# A minibinder against a DinB family protein

The target was a DinB family protein from a Dehalococcoidia bacterium, possibly a single domain of the full protein.

Target sequence: MLDLDTTRRWNDWANWRVFEVLKGTDGEPERALAAFQHILETEVTWLRRIVGHPEPNLPLWGEVSMGSCGVWLNESRELIAGLSDADLDRSISYRNSKGDSFTDSVGEVLGHTFLHSSQYRGEAAGLLAAAGHTVPDLDLIFWKRMRAAE

Starting binder, 94 residues: GYKYLILDLDEEELKILKEGDKEKILEKLMEKVKEQSKKMKINLSEENIEKIKEKLKKEIEKMAEKVKEDSDLAAFLVQVDDNGEVKRVRGYAN

The predicted pose of the binder on its target:
Amino acid sequence: MLDLDTTRRWNDWANWRVFEVLKGTDGEPERALAAFQHILETEVTWLRRIVGHPEPNLPLWGEVSMGSCGVWLNESRELIAGLSDADLDRSISYRNSKGDSFTDSVGEVLGHTFLHSSQYRGEAAGLLAAAGHTVPDLDLIFWKRMRAAE
Amino acid sequence: GYKYLILDLDEEELKILKEGDKEKILEKLMEKVKEQSKKMKINLSEENIEKIKEKLKKEIEKMAEKVKEDSDLAAFLVQVDDNGEVKRVRGYAN
Repeated sequence: MLDLDTTRRWNDWANWRVFEVLKGTDGEPERALAAFQHILETEVTWLRRIVGHPEPNLPLWGEVSMGSCGVWLNESRELIAGLSDADLDRSISYRNSKGDSFTDSVGEVLGHTFLHSSQYRGEAAGLLAAAGHTVPDLDLIFWKRMRAAE
Repeated sequence: GYKYLILDLDEEELKILKEGDKEKILEKLMEKVKEQSKKMKINLSEENIEKIKEKLKKEIEKMAEKVKEDSDLAAFLVQVDDNGEVKRVRGYAN
């Protein structure tokens, strides 16, 4: 099983790296920015559900901008930093935007969240590369090795 | 549910924030609130506007302390319900 503390630190680093690239491109192409904002909206939604926020679900079809990405990125970082590893087995109950009710463990929700974020970071990176921009290597194993060598 | 009014600062507005002219930046942000509410078809009462203004004032103070000389991006998000009632204001500055 993946170390969730390591995985959330890697996820945060990877998000900042993509955000830095998008800042350098002034948010272009817009599809890459939209994919990245989708990561952040989804992360914040799940993290809000984990902490019991009364209105966890972010809008699906909001306007995208570098500024809104920054706001969502900061909220995701704040919420992730507040998580306790001892809390992973706790069950959470939530409603999706359609009103359906679900119950899942915190650990399962975080696993889903990080996998979802990795998928859409790949989409954003692909769109940026197709537009001629360089995106750094975001692989978890390379990040972990890089930090061990420091 | 809630909707989010996105208040992106342009280069001039970011300069105003860096200079610490909190009243001038508040005026600019309230113009953006009105523009964004029209775009999202949210009717804002005078009471809604005053409450948004109060929360923005507080968040501007926080962001004025966080913004650096070399910051090049700043924004505010205003969370409102369908009746225009403000729940939260959050800012970002790099």

The site was largely helical. At its centre, target Gly67 and Gly70 lay among the hydrophobic side chains of Phe19, Met66, Val71 and Trp72. Around them were a loop bearing His53, Glu55, Leu58 and Pro59, and charged residues including Lys23, Arg48, Glu63 and Glu78. The binder faced this surface mainly with three strands.

Each step mutated the template, meaning the best design so far, and was compared with it. All structures and effects on binding were computed, so they are plausible estimates rather than measurements.

## Step 1: A75G and L77F

The double mutant A75G/L77F was predicted to bind more weakly. On the binder's second strand, Ala75 had rested against target Gly67, and Leu77 against target Ser68, Val71 and Trp72. The mutant could not be placed reliably. Glycine may have loosened the strand, or phenylalanine crowded the helix, but the two effects were not separated.

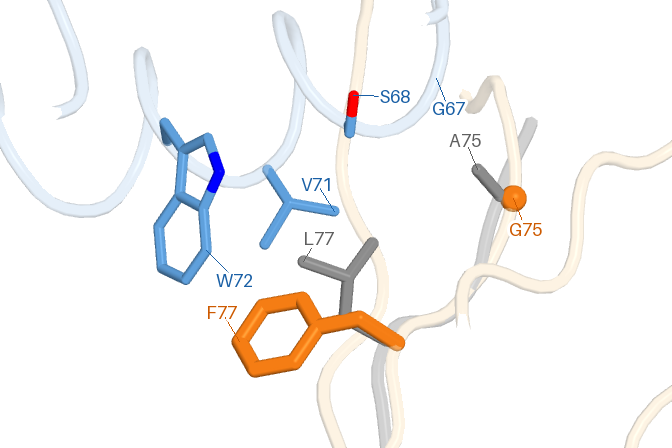
A75G and L77F laid onto the template's pose, with old side chains in gray, new ones in orange, and target Gly67, Ser68, Val71 and Trp72 in blue. Here and below, any dashes link polar atoms that lie close in one sampled model; the text counts only contacts that most of the models share.

## Step 2: A93L

Predicted affinity fell with A93L. Binder Ala93, on the third strand, had made no steady target contact, and the mutant's pose was uncertain, so the contacts offered no explanation.

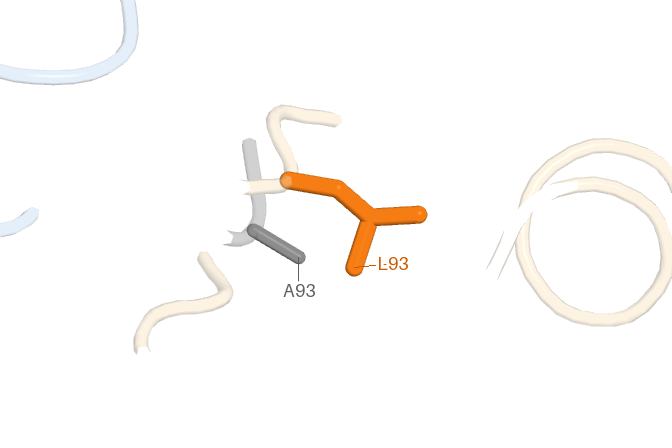
A93L, with no target residue close enough to be drawn.

## Step 3: Q36Y and L77W

Together, Q36Y and L77W were predicted to be deleterious. Gln36, in the binder's second helix, had only grazed target Glu63, whereas Leu77 had lain against target Ser68, Val71 and Trp72. No dependable pose emerged. Both aromatic replacements at position 77 had now accompanied a loss, suggesting limited room, although neither was tested alone.

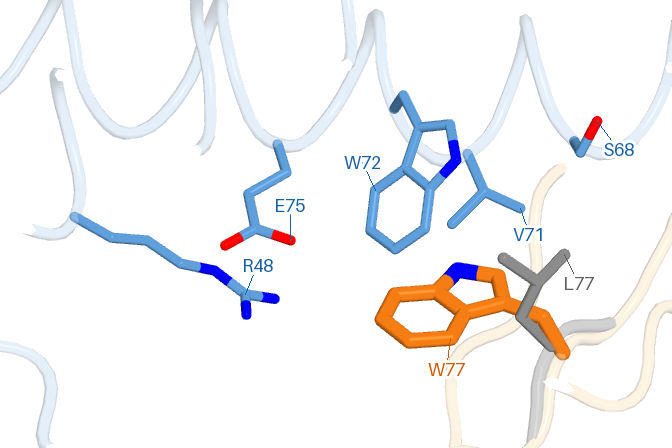
L77W laid onto the template's pose, near target Arg48, Ser68, Val71, Trp72 and Glu75.

## Step 4: Y92W

Y92W was predicted to be neutral, and the template was retained. Tyr92, on the binder's third strand, had covered target Phe19, Gly70, Val71 and Asn74. Another aromatic ring might serve similarly, but the mutant's placement was too uncertain to show this.

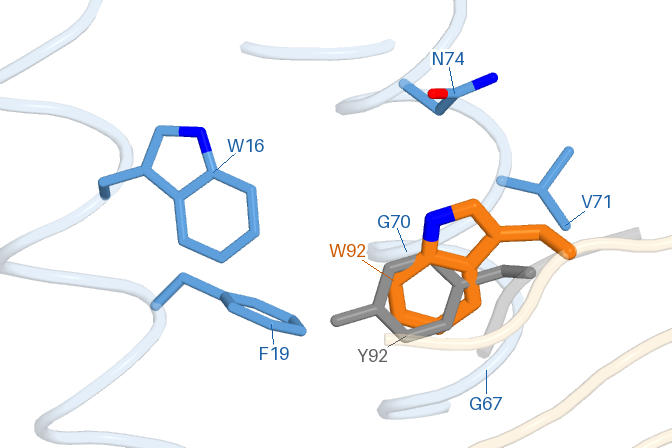
Y92W among target Trp16, Phe19, Gly70, Val71 and Asn74.

## Step 5: Y2H, I6L and R90E

Combining Y2H, I6L and R90E lowered predicted affinity. Binder Tyr2 had touched target Glu55, binder Ile6 had touched target Glu63, and binder Arg90 had formed salt bridges with target Glu75 and Glu78. Reversing that charge plausibly brought repulsion, though with three mutations and no reliable pose the cause stayed open.

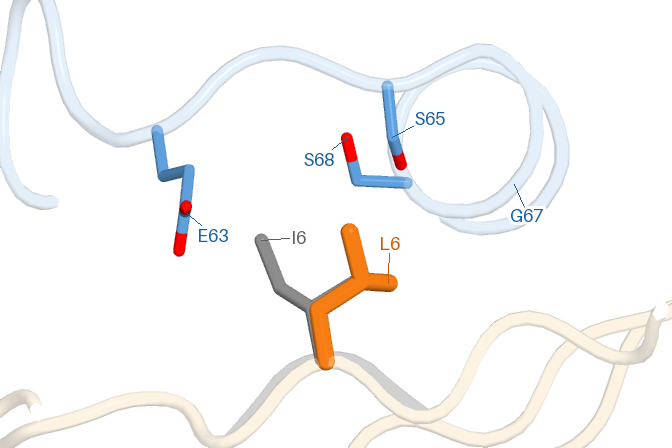
I6L near target Glu63, Ser65, Gly67 and Ser68.

## Step 6: L73F

With L73F, the design was predicted to bind far more tightly, and it became the template. On the binder's second strand, Leu73 had contacted target Phe19 and Met66. The phenylalanine kept Phe19 and exchanged Met66 for Gly67 and Gly70. Glycines leave a helix's backbone exposed, and a flat ring probably covered this patch better than a branched chain.

Neighbouring contacts shifted too. Binder Ile6 moved from target Glu63 to Gly67 and Val71, binder Asp8 traded a hydrogen bond to target Ser65 for contact with Gly67, and binder Ala75 left that glycine.

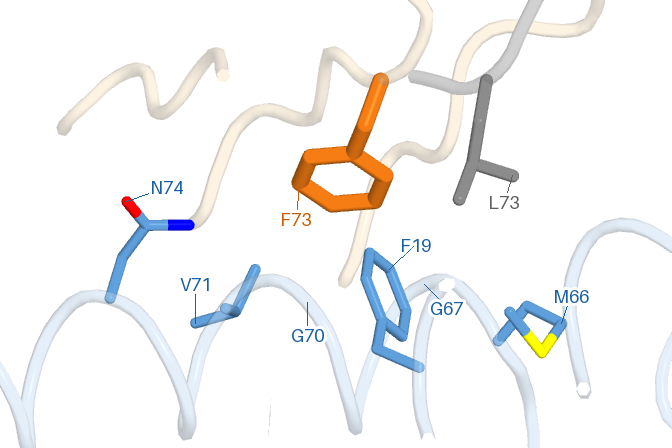
L73F beside target Phe19, Met66, Gly67 and Gly70.

## Step 7: E11P and E69P

Predicted affinity rose with E11P and E69P, and both were carried forward. Neither binder position, 11 in the first helix or 69 in a loop, touched the target steadily before or after. The only new feature, binder Asp72 approaching the like-charged target Glu20, did not explain the gain. The prolines may have stiffened the binder, or removing negative charge may have suited an acidic target.

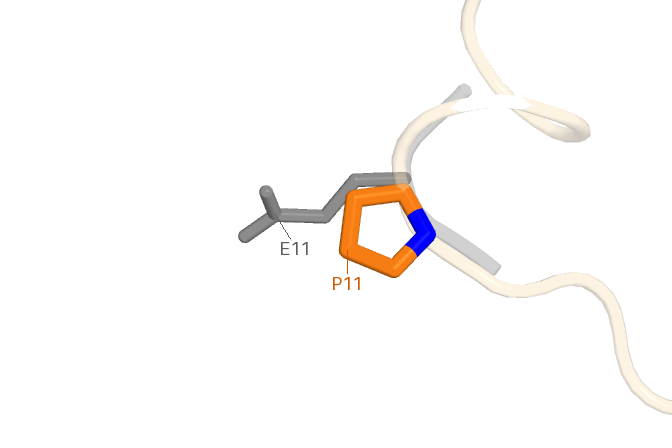
E11P, with no target residue within drawing range.

## Step 8: D8E, E12K and S71N

The combination of D8E, E12K and S71N was predicted to be beneficial, and all three entered the template. On the binder's first strand, Asp8 had touched target Gly67. The longer Glu8 also reached target Met66 and hydrogen-bonded to the Gly67 backbone. Binder positions 12 and 71 remained without steady contacts, making the extra reach an attractive explanation, though it was not isolated.

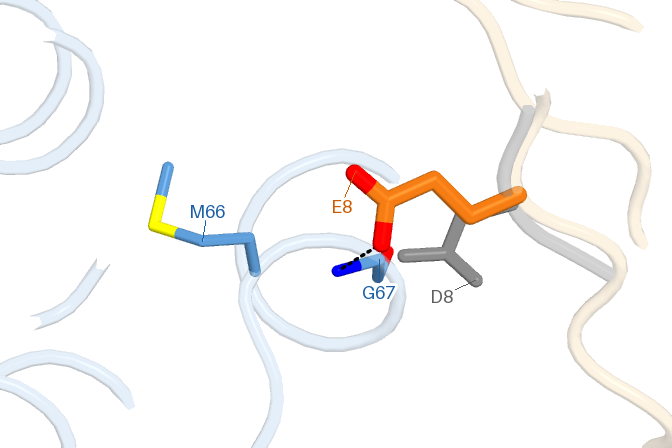
D8E next to target Met66 and Gly67.

## Step 9: F73V

F73V caused a steep fall in predicted affinity. The valine touched target Lys23 and Met66 in place of the ring's partners Phe19, Gly67 and Gly70. Binder Ile6 also lost target Gly67 and Val71, and new contacts elsewhere, including a salt bridge from binder Arg88 to target Glu78, did not compensate. Like leucine, valine seemed a poorer cover for the glycine patch.

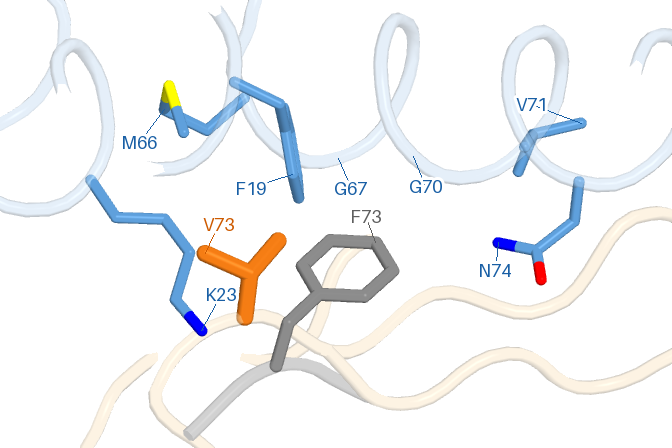
F73V with target Phe19, Lys23, Met66, Gly67 and Gly70.

## Step 10: A75I

The A75I mutant was predicted to bind much more weakly. Binder Ala75 had only brushed target Val71, and the mutant had no trustworthy pose. A light contact need not mean spare room: isoleucine may have held the second strand away from the target helix.

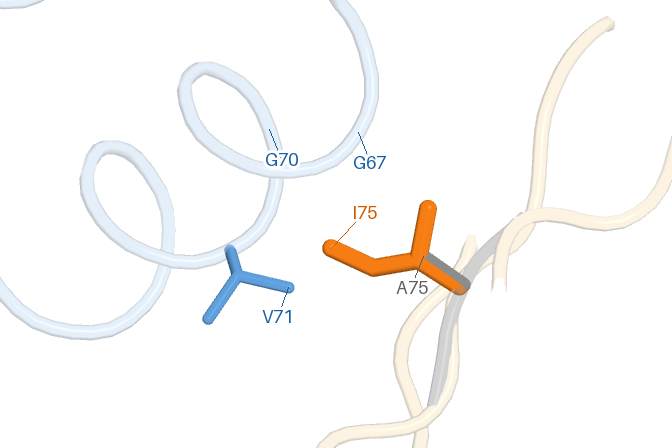
A75I laid onto the template's pose, facing target Gly67, Gly70 and Val71.

## Step 11: E8D, R88G and R90T

E8D, R88G and R90T were together predicted to be strongly deleterious. Binder Glu8 had engaged target Met66 and Gly67. On the third strand, binder Arg88 had paired with target Glu75, despite lying near target Arg48, and binder Arg90 with target Glu78. The new pose was unresolved, but shorter reach, lost salt bridges and a glycine within a strand could each have contributed.

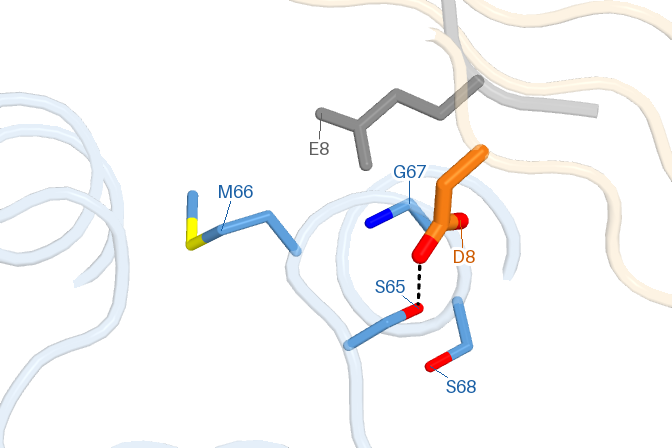
E8D near target Ser65, Met66, Gly67 and Ser68.

## Step 12: N94W

N94W left predicted affinity about the same and was not adopted. The binder's terminal Asn94 had touched target Trp16 and hydrogen-bonded to target Asn74. Tryptophan kept both interactions and added target Phe19 and Gly70. Among other shifts, binder Glu8 and Asp72 lost their packing against target Met66 and Lys23, respectively, which may have offset the added surface.

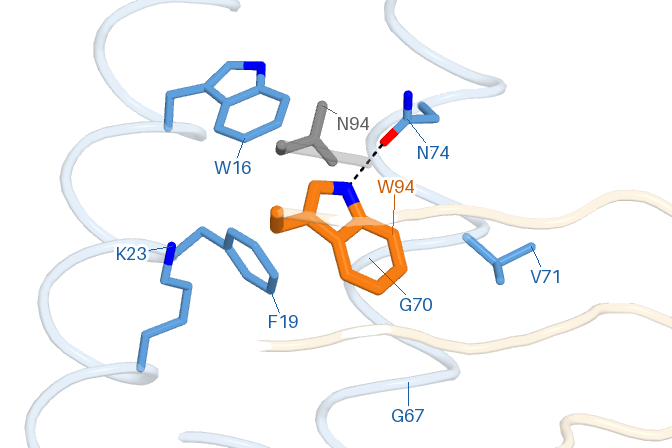
N94W beside target Trp16, Phe19, Gly70 and Asn74.

## Step 13: I6F

Predicted affinity dropped sharply with I6F. On the binder's first strand, Ile6 had fitted against target Gly67, Ser68 and Val71. The mutant could not be positioned with confidence, possibly because the ring was too bulky for the gap between strand and helix.

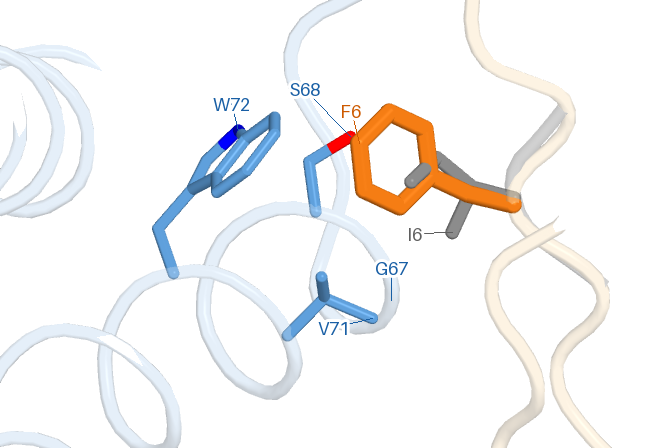
I6F laid onto the template's pose, by target Gly67, Ser68, Val71 and Trp72.

## Step 14: Q79V

The Q79V mutant was predicted to bind more tightly and became the template. Neither residue at this second-strand position contacted the target steadily. Valine favors strand conformations and may have steadied the sheet. Binder Arg88 also no longer lay close to target Arg48, perhaps easing repulsion.

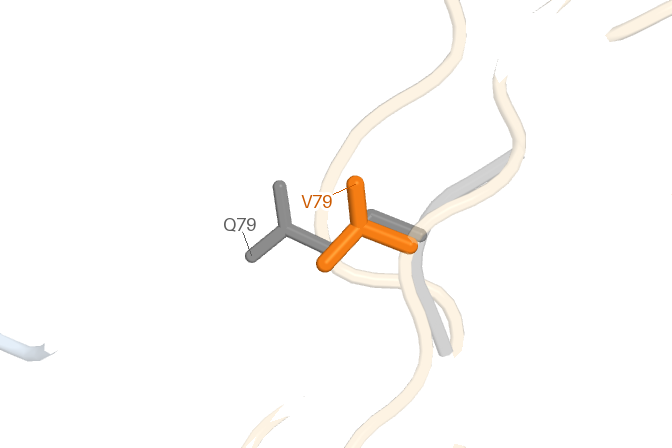
Q79V, with no target residue near enough to appear.

## Step 15: I6V, E8D and N94D

Much weaker binding was predicted for the combination of I6V, E8D and N94D. Binder Val6 kept target Gly67 and Ser68 but lost Val71 and Trp72. Binder Asp8 retained the hydrogen bond to the target Gly67 backbone but no longer packed against that residue or Met66. Binder Asp94 still touched target Trp16 but lost the hydrogen bond to Asn74. Each conservative mutation thus gave something up, although their shares of the loss were unknown.

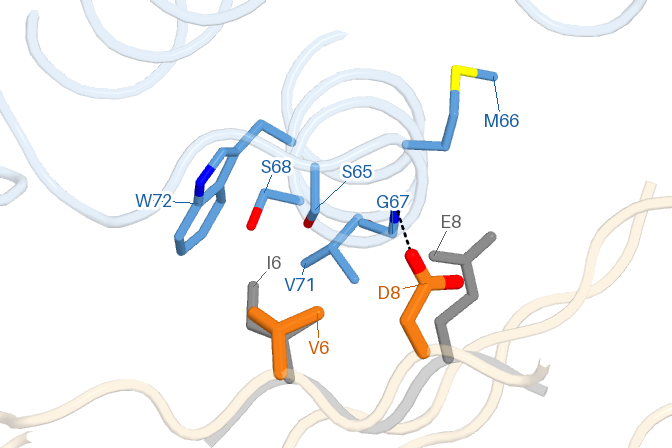
I6V and E8D opposite target Met66, Gly67, Ser68, Val71 and Trp72.

## Step 16: Y2R and E8R

The pair Y2R and E8R was predicted to be highly deleterious. Tyr2, in a binder loop, had leaned on target His53 and Glu55, while binder Glu8 had met target Met66 and Gly67. No reliable pose was obtained. Backbone amides near the start of a helix suit a carboxylate better than an arginine, which may have mattered at position 8, but so may the loss of the tyrosine ring.

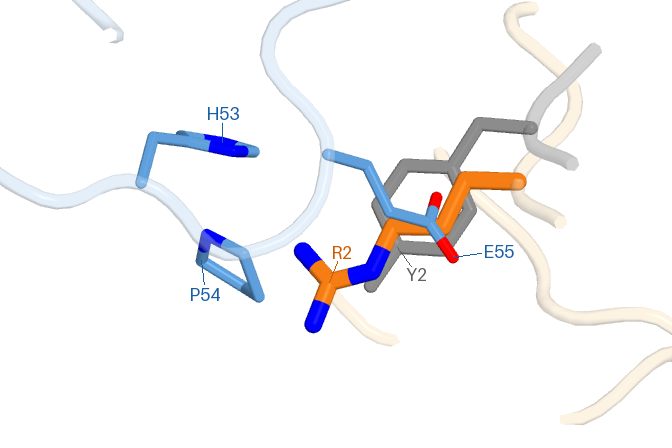
Y2R alongside target His53, Pro54 and Glu55.

## Step 17: Y4W

With Y4W, predicted affinity fell greatly. Tyr4, on the binder's first strand, had hydrogen-bonded to target Arg48 and nestled against target Leu58, Pro59 and Trp72. Tryptophan kept only Pro59 and Trp72, suggesting that this spot suited tyrosine's hydroxyl and smaller ring.

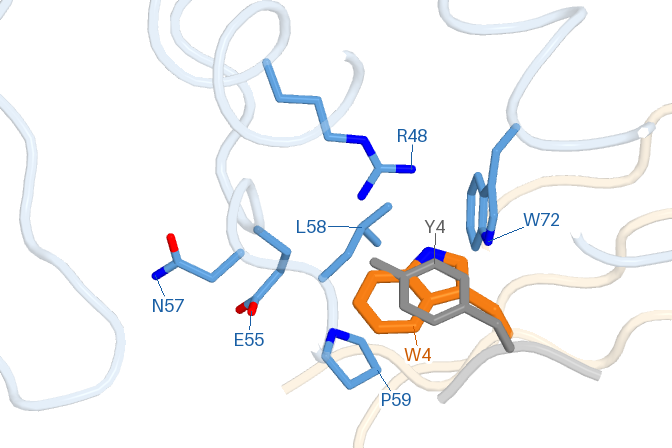
Y4W among target Arg48, Leu58, Pro59 and Trp72.

## The final design

The best design was the template from step 14, carrying D8E, E11P, E12K, E69P, S71N, L73F and Q79V. It was predicted to bind far more tightly than the starting binder, with a confidently modelled interface.

Final sequence: GYKYLILELDPKELKILKEGDKEKILEKLMEKVKEQSKKMKINLSEENIEKIKEKLKKEIEKMAEKVKPDNDFAAFLVVVDDNGEVKRVRGYAN

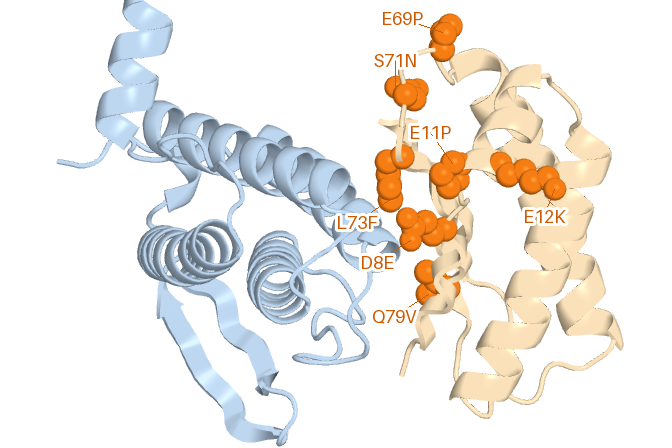
The final complex, with the target in pale blue, the binder in pale orange and side chains that differ from the start as orange spheres.

## What this target wants from a binder

The predictions favored a strand surface fitted closely to the target helix. The clearest preferences were phenylalanine at binder position 73, over target Phe19, Gly67 and Gly70; isoleucine at 6, reaching target Val71 and Trp72; and tyrosine at 4, combining loop packing with a hydrogen bond to target Arg48. Position 75 favored a small alanine, while 92 accepted tyrosine or tryptophan and 94 asparagine or tryptophan.

Evidence from combined mutations was less direct, but supported binder Glu8 at the target Gly67 backbone, along with binder Tyr2 and Leu77. At the rim, binder Lys39, Asp72 and Arg90 complemented target Glu63, Lys23 and Glu78, respectively. Away from the interface, the predictions also favored binder Val79 and the pair of prolines.

They disfavored extra bulk at binder positions 4, 6, 75 and probably 77, and smaller aliphatic residues at 73. Combinations that shortened positions 6 and 8 or removed Arg90 also lowered predicted affinity. Of the enlarged hydrophobic side chains tried at the interface, only the ring laid over the target's glycines at position 73 was predicted to help.